The target is a helix-turn-helix protein from Streptosporangiaceae, or possibly one domain of it, and the binder is an antibody Fv with VH and VL chains.

Target sequence: MPPTIRLRDGADERLKKAFALDTDTALANHIGVDQGHYSRILNGRTSPGPSFQARLLIAAEKLGIDFYDLFEVVPDPDLQDT

Starting binder: VH: QVHLVQSGAEVKKPGASVKVSCKASGYIFTGSQIHWVRQAPGQRLEWMGWIFTTIPLERYSQKFQDRVTITRDTSASTAYMELSSLRSEDTAVYYCALISFFSPDNAIGIWGQGTMVTVSS VL: DIVMTQSPDSLAVSLGERATINCKSSQNILNILFGRSKLAWYQQKPGQPPKLLFYWASTRQSGVPDRFSGSGSGTDFTLTISSLQAEDVAVYYCHQRYAGYHTFGGGTKVEIK

Folding the sequences together gives this model.
Amino acid sequence: MPPTIRLRDGADERLKKAFALDTDTALANHIGVDQGHYSRILNGRTSPGPSFQARLLIAAEKLGIDFYDLFEVVPDPDLQDT
Amino acid sequence: QVHLVQSGAEVKKPGASVKVSCKASGYIFTGSQIHWVRQAPGQRLEWMGWIFTTIPLERYSQKFQDRVTITRDTSASTAYMELSSLRSEDTAVYYCALISFFSPDNAIGIWGQGTMVTVSS
Amino acid sequence: DIVMTQSPDSLAVSLGERATINCKSSQNILNILFGRSKLAWYQQKPGQPPKLLFYWASTRQSGVPDRFSGSGSGTDFTLTISSLQAEDVAVYYCHQRYAGYHTFGGGTKVEIK
């Protein structure tokens, strides 16, 4: 079972601050992703897919940010509980 | 513990290609970034690129991007670096190394033993 | 490309004396998200792969002796060995990680005088 990928805790707040944006909607628009999809990623209901990862990394490139600044690899929760 | 074991030394002629393998022990391979770094005799370390093992994400050094291909076989916990159109200045020790998903804020922390590639006419 | 320039190229220091190695980046490498620079230091002995000493400029890797310290931010970084020991003879490299791209400095060879 491959591990899942999640947005790091607090990444949304740090990104809004870094881009001088006040809302999750503004940040979603800035990186070019659907607000509803972004909201599900933030609350952990959906894993960020390759397209989301790429868009966010491109948007954040000028900030000097790479994959592990924004995302974490999380072991399969079901396997951890067993 | 976690080890990176590389394929053996190679001797090549100019114009040929070389493919170096890097096998990781254990589960650390999945979710990690695998890097390739070379060092010519007496020279500085040169970063060539990395590949992410879980998703199709990679980066190449501008110097090498036209000649290097980094691939992986996740089921074999193995990464590969292929360098084409070899020249004598490509003679170097080639290292694989990784940034673990357990310690992603670290710089490159786990290194293979190195593979000597000699390019001579 | 970000160029990392180390100085000096070589350094001869008596046992127990201080060794200071400088590293300068061609541009600011501050990670704006965390307010820190992903600058690392490596020690390399002949015939061995590099060994990580510091990351985030000043964060010590486990097992690195207290006599080593790293400092700096932005463009100017320093590795200091407060009291040089015989086992510290090596080449030292700085390394930057900015936006997923990596560059090593030219190295500083530290020898016992």

Numbering runs sequentially along each chain, without an antibody scheme. Binder residues carry the prefix VH or VL, and all others belong to the target.

The site centres on a helix bearing aromatic F67 and Y68 and acidic D69, together with the preceding loop, which includes G64 and D66. At the start, VH covers the aromatic side, with VH F52 and VH I55 against F67, and VH I99 and VH P104 against Y68. VL meets the acids: VL K38 forms salt bridges with D66 and D69, and VL R97 pairs with D66.

All structures and binding changes here come from computer prediction, and none from laboratory measurement. Each mutant is built on the best design so far, the baseline, and compared with it.

## VH S100→P and VL N31→Q

Is the mutant with VH S100→P and VL N31→Q predicted to bind more tightly than the baseline? No, predicted binding is weaker, and both edits are dropped. VL N31 hydrogen-bonds to D69, while VH S100 has no stable contact. The mutant cannot be placed reliably on the target. Longer glutamine may misalign the hydrogen bond, or proline may bend CDR-H3, but the effects cannot be separated.

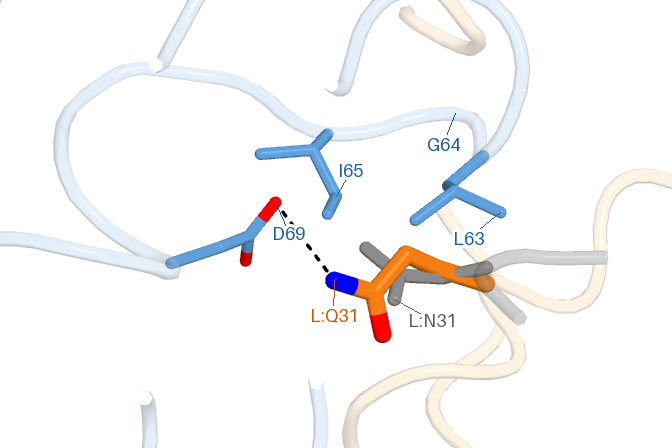
VL N31→Q, with the old side chain in gray, the new one in orange, and target L63, G64, I65 and D69 in blue. Dashes in these pictures mark polar contacts in a single prediction; the discussion ignores those that don't recur across predictions.

## VL F34→V

Does VL F34→V make a stronger or a weaker binder? A weaker one, by prediction, so the baseline stands. In CDR-L1, VL F34 lies against R14 and D69. The mutant's pose is uncertain, but short, branched valine probably cannot replace the reach and flat face of the ring.

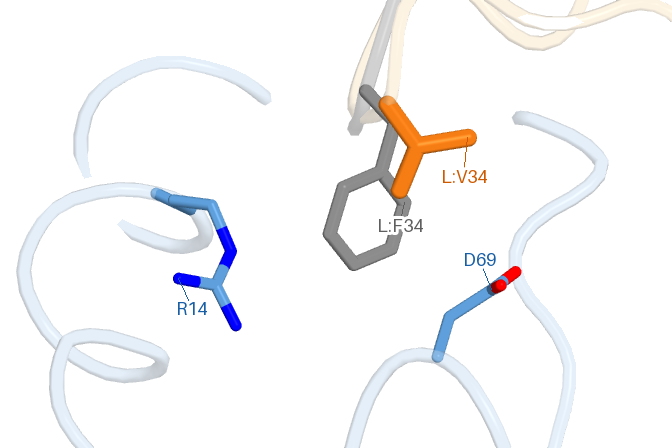
VL F34→V beside target R14 and D69.

## VH L57→I

Does the VH L57→I mutant outperform the baseline? No, it is predicted to underperform, and leucine stays. VH L57, in CDR-H2, only grazes the target's own L57, and the mutant has no dependable pose. So faint a contact does not explain the loss, although branching closer to the backbone could disturb the loop.

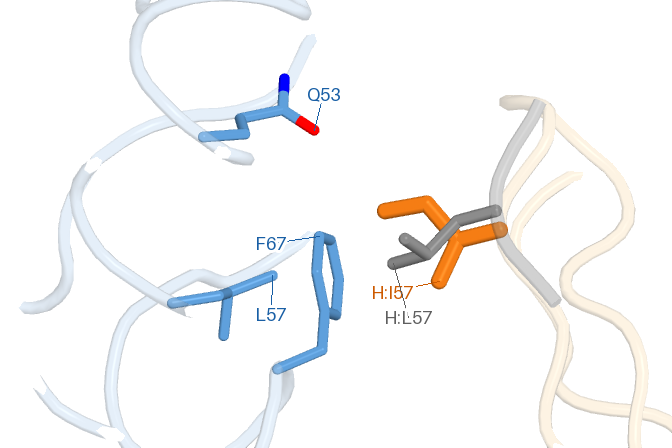
VH L57→I with target Q53, L57 and F67.

## VH I99→E and VH N106→R

Would a mutant with VH I99→E and VH N106→R be preferred for engaging the target? Yes, it is predicted to bind better and becomes the baseline. Within CDR-H3, the contact with Y68 changes hands: VH E99 loses the packing that isoleucine supplies, while VH R106 reaches the ring where asparagine has no lasting contact. Arginine's long chain and flat tip suit an aromatic surface, which may explain the gain, though neither edit is tested alone.

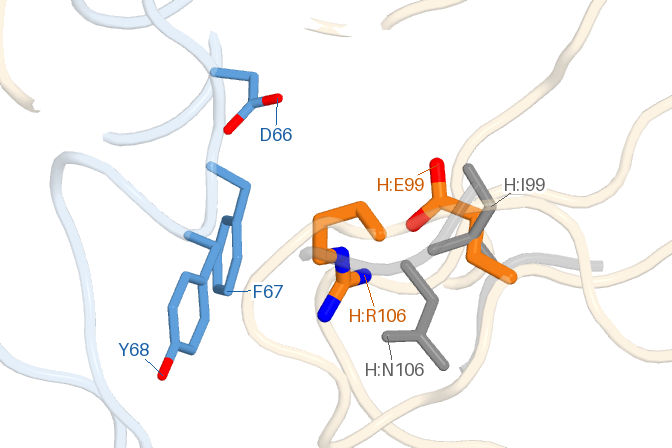
VH N106→R and VH I99→E near target D66, F67 and Y68, with the old binder laid onto the new pose.

## VH Q33→E and VH I55→A

Do VH Q33→E and VH I55→A leave binding increased, decreased or unchanged? Greatly decreased, in the prediction, so the pair is set aside. VH Q33 in CDR-H1 has no settled partner, whereas VH I55 in CDR-H2 rests on Q53, A54 and F67. No trustworthy pose emerges for the mutant. In this baseline, lost packing or an added charge near an acidic site could be responsible.

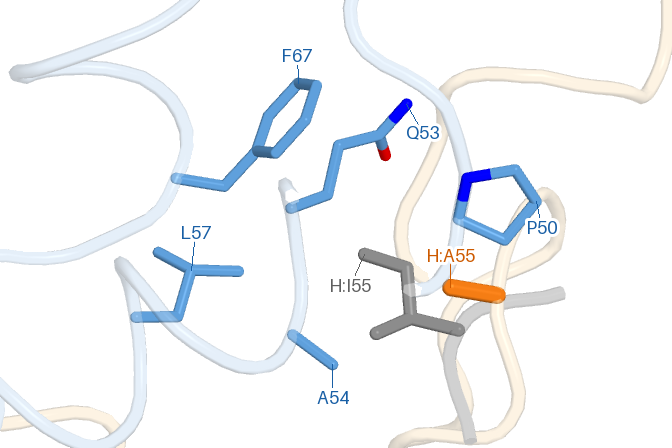
VH I55→A among target P50, Q53, A54, L57 and F67.

## VL A99→S

Does VL A99→S loosen the binder's hold? No, the predicted hold is about the same, and alanine remains. This CDR-L3 residue brushes E61, K62 and G64 as alanine, and just E61 as serine. The added hydroxyl apparently finds nothing useful to bond with.

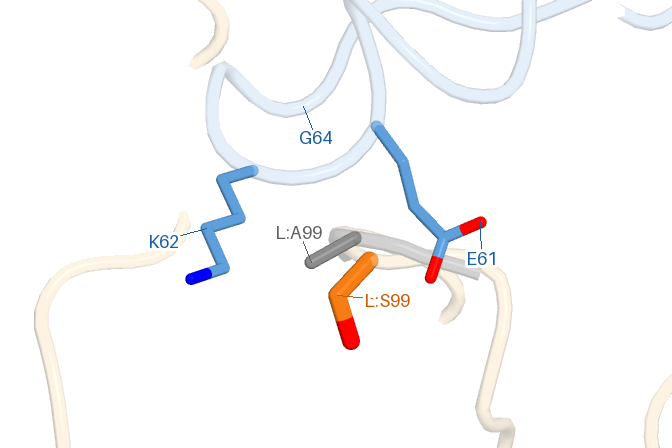
VL A99→S near target E61, K62 and G64.

## VL K38→N and VL A99→H

With VL K38→N and VL A99→H, does the antibody bind more tightly? No, computed binding is far weaker, and neither edit is kept. VL K38 in CDR-L1 pairs with D66 and D69 and hydrogen-bonds to the G64 backbone, while VL A99 only skims the target. The mutant's placement is unresolved. Short, neutral asparagine cannot make those salt bridges, a likely cost, though the bulkier histidine may also contribute.

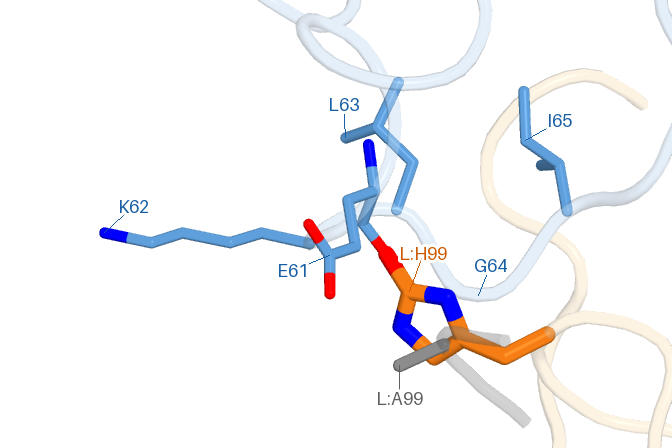
VL A99→H beside the target stretch from E61 to I65.

## VH F52→H

Is the VH F52→H mutant a stronger binder than the baseline, or a weaker one? A much weaker one, as modelled, so it is not adopted. VH F52 in CDR-H2 now leans on target L57, and the mutant yields no reliable pose. Smaller, more polar histidine may be a poor substitute while this position faces a leucine.

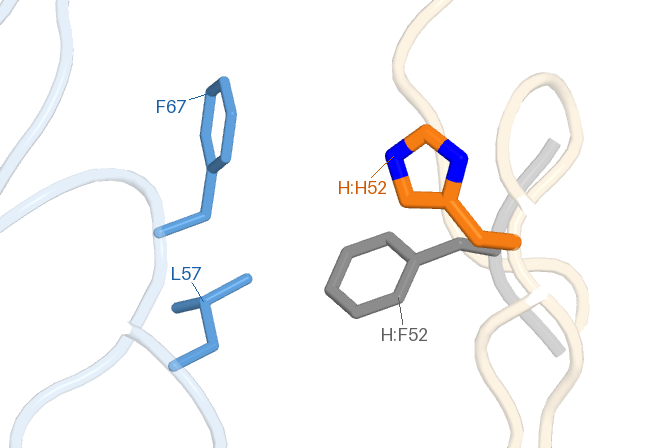
VH F52→H with target L57 and F67, the mutant laid onto the earlier design's pose.

## VH Q33→E, VH F52→H, VH F101→P and VL G100→A

Does combining VH Q33→E, VH F52→H, VH F101→P and VL G100→A outperform the baseline? Yes, it is predicted to, and all four edits carry forward. VH E33 gains a hydrogen bond from its backbone to Y68, and VH H52 sits on F67 instead of target L57. VH P101 keeps the contact with V73 and adds Y68, while VL A100 reaches E61, which glycine does not.

Nearby, VH I55 moves from A54 and F67 to P50, VH P56 leaves P50, and VL I32 gains A18. No single edit earns the credit, but a histidine that hurts alone is accommodated here, perhaps because the interface has shifted.

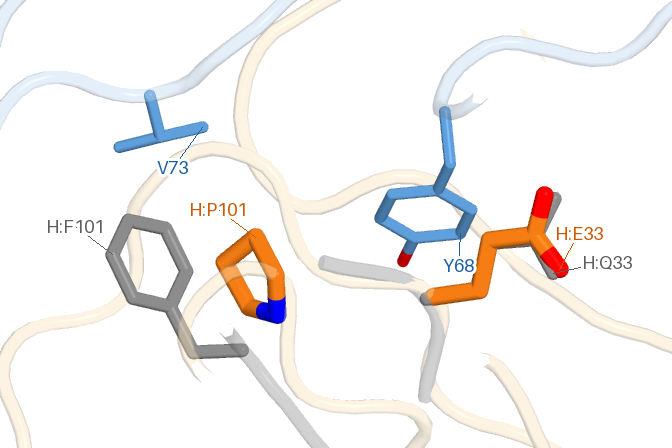
VH F101→P and VH Q33→E with target Y68 and V73, the old binder laid onto the new pose.

## VH S32→D and VH F102→Y

Is the mutant with VH S32→D and VH F102→Y preferable to the baseline? No, neither design is predicted to bind better, so nothing changes. VH position 32 only grazes Y68 with either side chain. VH F102 covers P3, V73 and P75, whereas tyrosine retains only V73, a loss that does not show in the outcome.

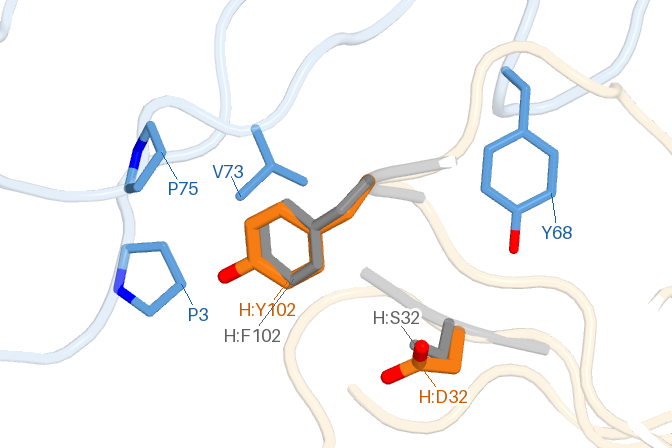
VH F102→Y and VH S32→D with target P3, Y68, V73 and P75.

## VH I55→A

Does VH I55→A on its own raise binding, lower it or leave it unchanged? It raises predicted binding and joins the baseline. Isoleucine touches P50 and Q53, while alanine sits on Q53 and A54. Its neighbours gain too, with VH T54 meeting Q53 and VH P56 meeting P50 and A54.

The smaller side chain seems to let CDR-H2 settle against the helix. When this edit appears earlier in a losing pair, isoleucine still covers F67. VH H52 now does that job, which may make the bulk dispensable.

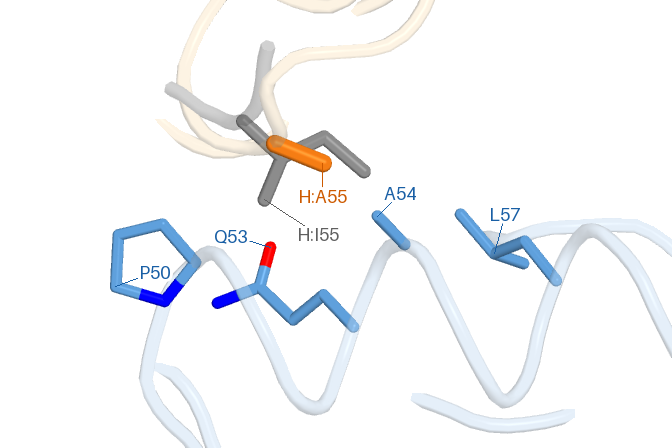
VH I55→A beside target P50, Q53, A54 and L57.

## VH I28→Y and VH T54→G

Do VH I28→Y and VH T54→G reduce the hold on the target? Yes, the modelled hold is reduced, and both are discarded. Tyrosine loses the contact of VH I28 with P3. Glycine merely skims P50 and Q53, where VH T54 presses on I5 and Q53, and VH T30 also leaves I5. New contacts from VH Y27 to L79 and from the VH G31 backbone to Y68 apparently fail to repay the packing lost near the target's N-terminus.

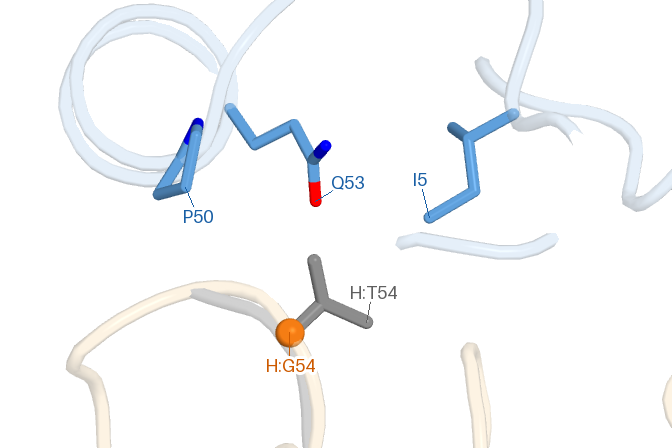
VH T54→G with target I5, P50 and Q53.

## VH A55→P and VH P101→H

Do VH A55→P and VH P101→H give tighter binding? No, binding is predicted to weaken, so the baseline holds. Yet both residues touch more: VH P55 adds P50, target L57 and F67 to Q53 and A54, and VH H101 adds Y68 to V73. VH L57 also gains A54, and the VH G31 backbone bonds to Y68.

Meanwhile, VH T30 loses I5, VH T54 loses Q53 and VH P56 loses P50. The extra contacts may come at the expense of the surrounding fit.

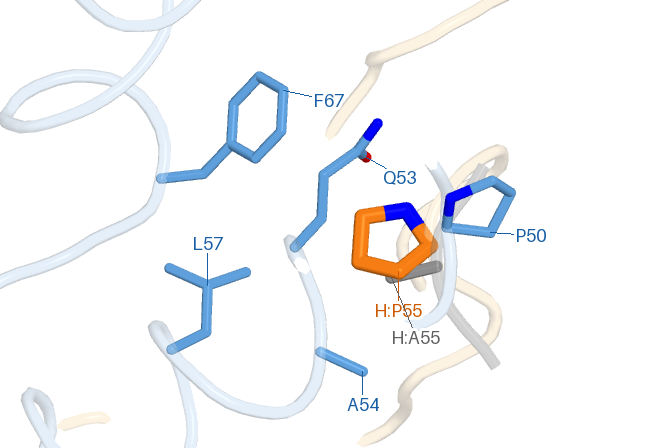
VH A55→P among target P50, Q53, A54, L57 and F67.

## VH R106→K and VL Y98→E

Which better describes the mutant with VH R106→K and VL Y98→E, stronger or weaker? Far weaker in predicted binding, and it is dropped. VH R106 lies on Y68, despite the like charge of nearby R8, and VL Y98 rests on L63 and G64. The mutant has no credible pose. Lysine lacks arginine's flat tip, and glutamate replaces a ring with negative charge near an acidic patch, so either could hurt.

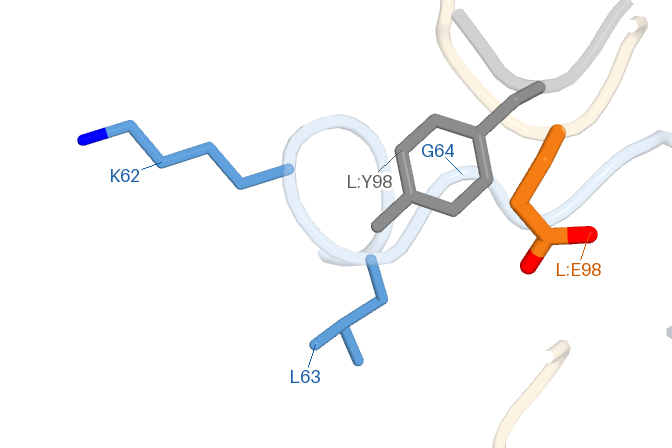
VL Y98→E beside target K62, L63 and G64.

## VH P104→K and VL I29→L

Does the mutant with VH P104→K and VL I29→L outdo the baseline at binding? Yes, by prediction it does, and both edits are kept. Neither position contacts the target consistently in the baseline or the mutant, so their contacts do not explain the gain. A change in the shape of CDR-H3 or CDR-L1 is possible, as is longer-range attraction between lysine and the acidic site.

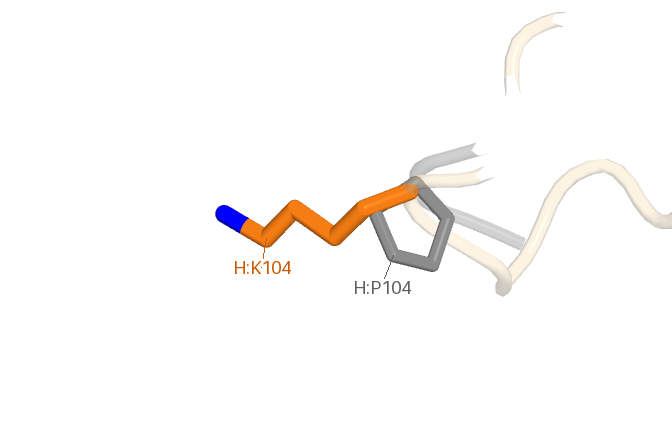
VH P104→K, with no target residue close enough to be drawn.

## VH E58→T and VL A99→S

Would VH E58→T with VL A99→S be the better choice for engaging the target? No, expected binding is about equal, and the baseline is retained. Both positions stay free of lasting target contacts before and after, which may be why they tolerate these edits.

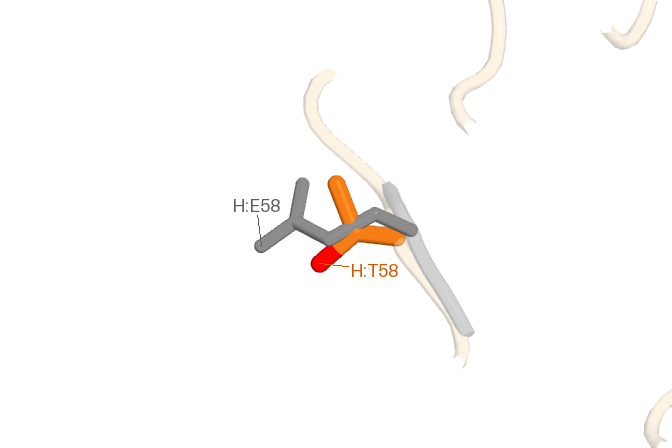
VH E58→T, with no target residue near enough to show.

## VH S32→R, VH E33→K, VH L57→Y and VH R106→K

Does binding rise, fall or stay level with VH S32→R, VH E33→K, VH L57→Y and VH R106→K? It is predicted to fall sharply, and none is kept. VH R32 turns a faint touch on Y68 into a hydrogen bond, and VH K33 trades Y68 for a salt bridge with D66. VH Y57 keeps the packing on target L57 and I58, adding hydrogen bonds to E61 and the target L57 backbone.

However, VH K106 loses arginine's packing on Y68, its bond to that residue's backbone and its salt bridge with D69. VH E99, which engages Y68 in this baseline, leaves it and sits near D66, while VH D105 approaches D69 and VH P101 leaves V73. Disruption around Y68 and repulsion between acids plausibly outweigh the new bonds.

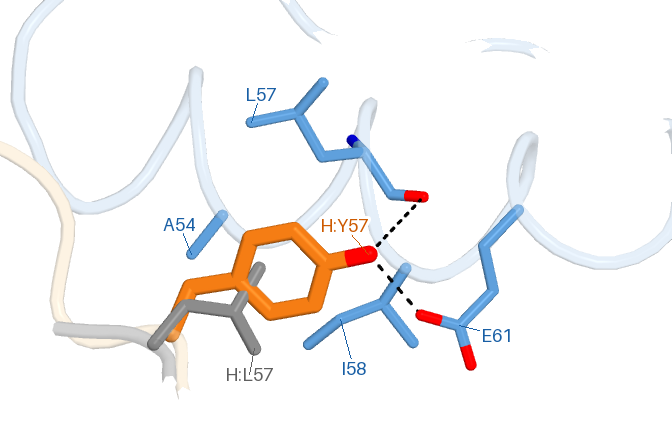
VH L57→Y with target A54, L57, I58 and E61.

## VH G31→A, VH S32→L, VH R106→K and VL L33→V

Do VH G31→A, VH S32→L, VH R106→K and VL L33→V weaken the binder's grip? Yes, the computed grip is much weaker, so the baseline stays. Where glycine makes only glancing contacts, VH A31 meets I5 and bonds to Y68 through its backbone. VH L32 still just brushes Y68, and VL V33 adds A18 to R14 and I65.

But VH K106 gives up Y68 and D69 while staying near positive R8, VH E33 loses Y68, and VH T30 loses I5. Replacing arginine is again a suspect, though never tested alone.

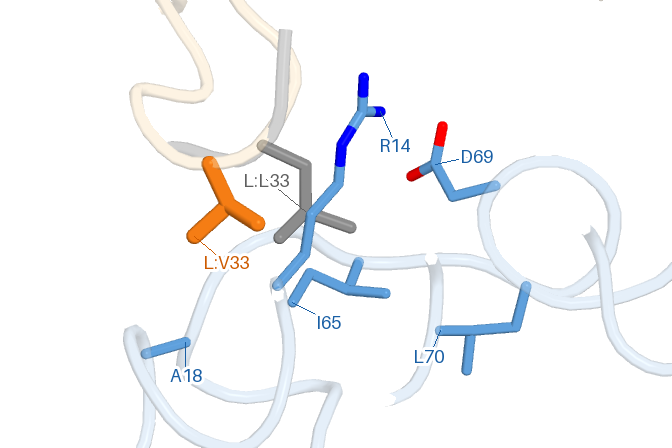
VL L33→V among target R14, A18, I65, D69 and L70.

## What the target wants

The best design is the baseline reached with VH P104→K and VL I29→L, and it is predicted to bind far better than the start. It also carries VH Q33→E, VH F52→H, VH I55→A, VH I99→E, VH F101→P, VH N106→R and VL G100→A.

Final binder: VH: QVHLVQSGAEVKKPGASVKVSCKASGYIFTGSEIHWVRQAPGQRLEWMGWIHTTAPLERYSQKFQDRVTITRDTSASTAYMELSSLRSEDTAVYYCALESPFSKDRAIGIWGQGTMVTVSS VL: DIVMTQSPDSLAVSLGERATINCKSSQNLLNILFGRSKLAWYQQKPGQPPKLLFYWASTRQSGVPDRFSGSGSGTDFTLTISSLQAEDVAVYYCHQRYAAYHTFGGGTKVEIK

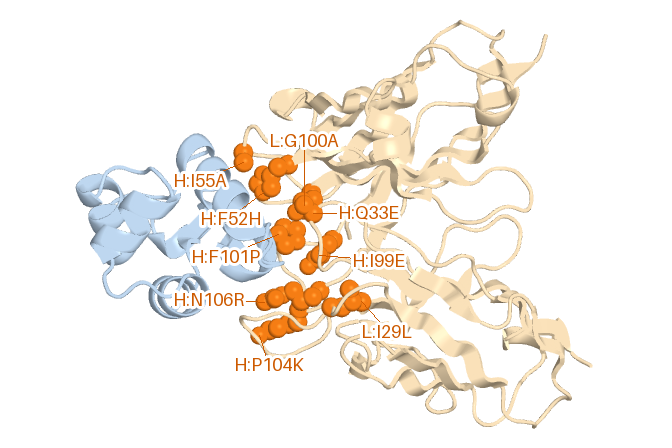
The whole final complex, with the target in pale blue, the binder in pale orange and side chains that differ from the start as orange spheres.

The predictions favor a binder that surrounds Y68 and meets D66 and D69 with positive charge. Arginine at VH 106 serves both ends, lying on the ring and pairing with D69. VH E33 and VH E99 add packing and backbone hydrogen bonds at Y68, while basic VL K38 and VL R97 and the short amide of VL N31 address the acids.

Around that centre, they favor an aromatic ring at VL 34, leucine at VH 57, and a close-fitting CDR-H2, with small alanine at VH 55 between VH T54 and VH P56 once VH H52 covers F67. VH P101 and VH F102 provide nonpolar cover for V73, and VL Y98 lies along the G64 loop.

They disfavor combinations that replace VH R106, VL K38 or VL Y98, strip packing from P3 and I5, or bring acids close to D66 and D69. Extra contact at one residue is not enough when its neighbours lose theirs, and an edit is best judged against the baseline that carries it.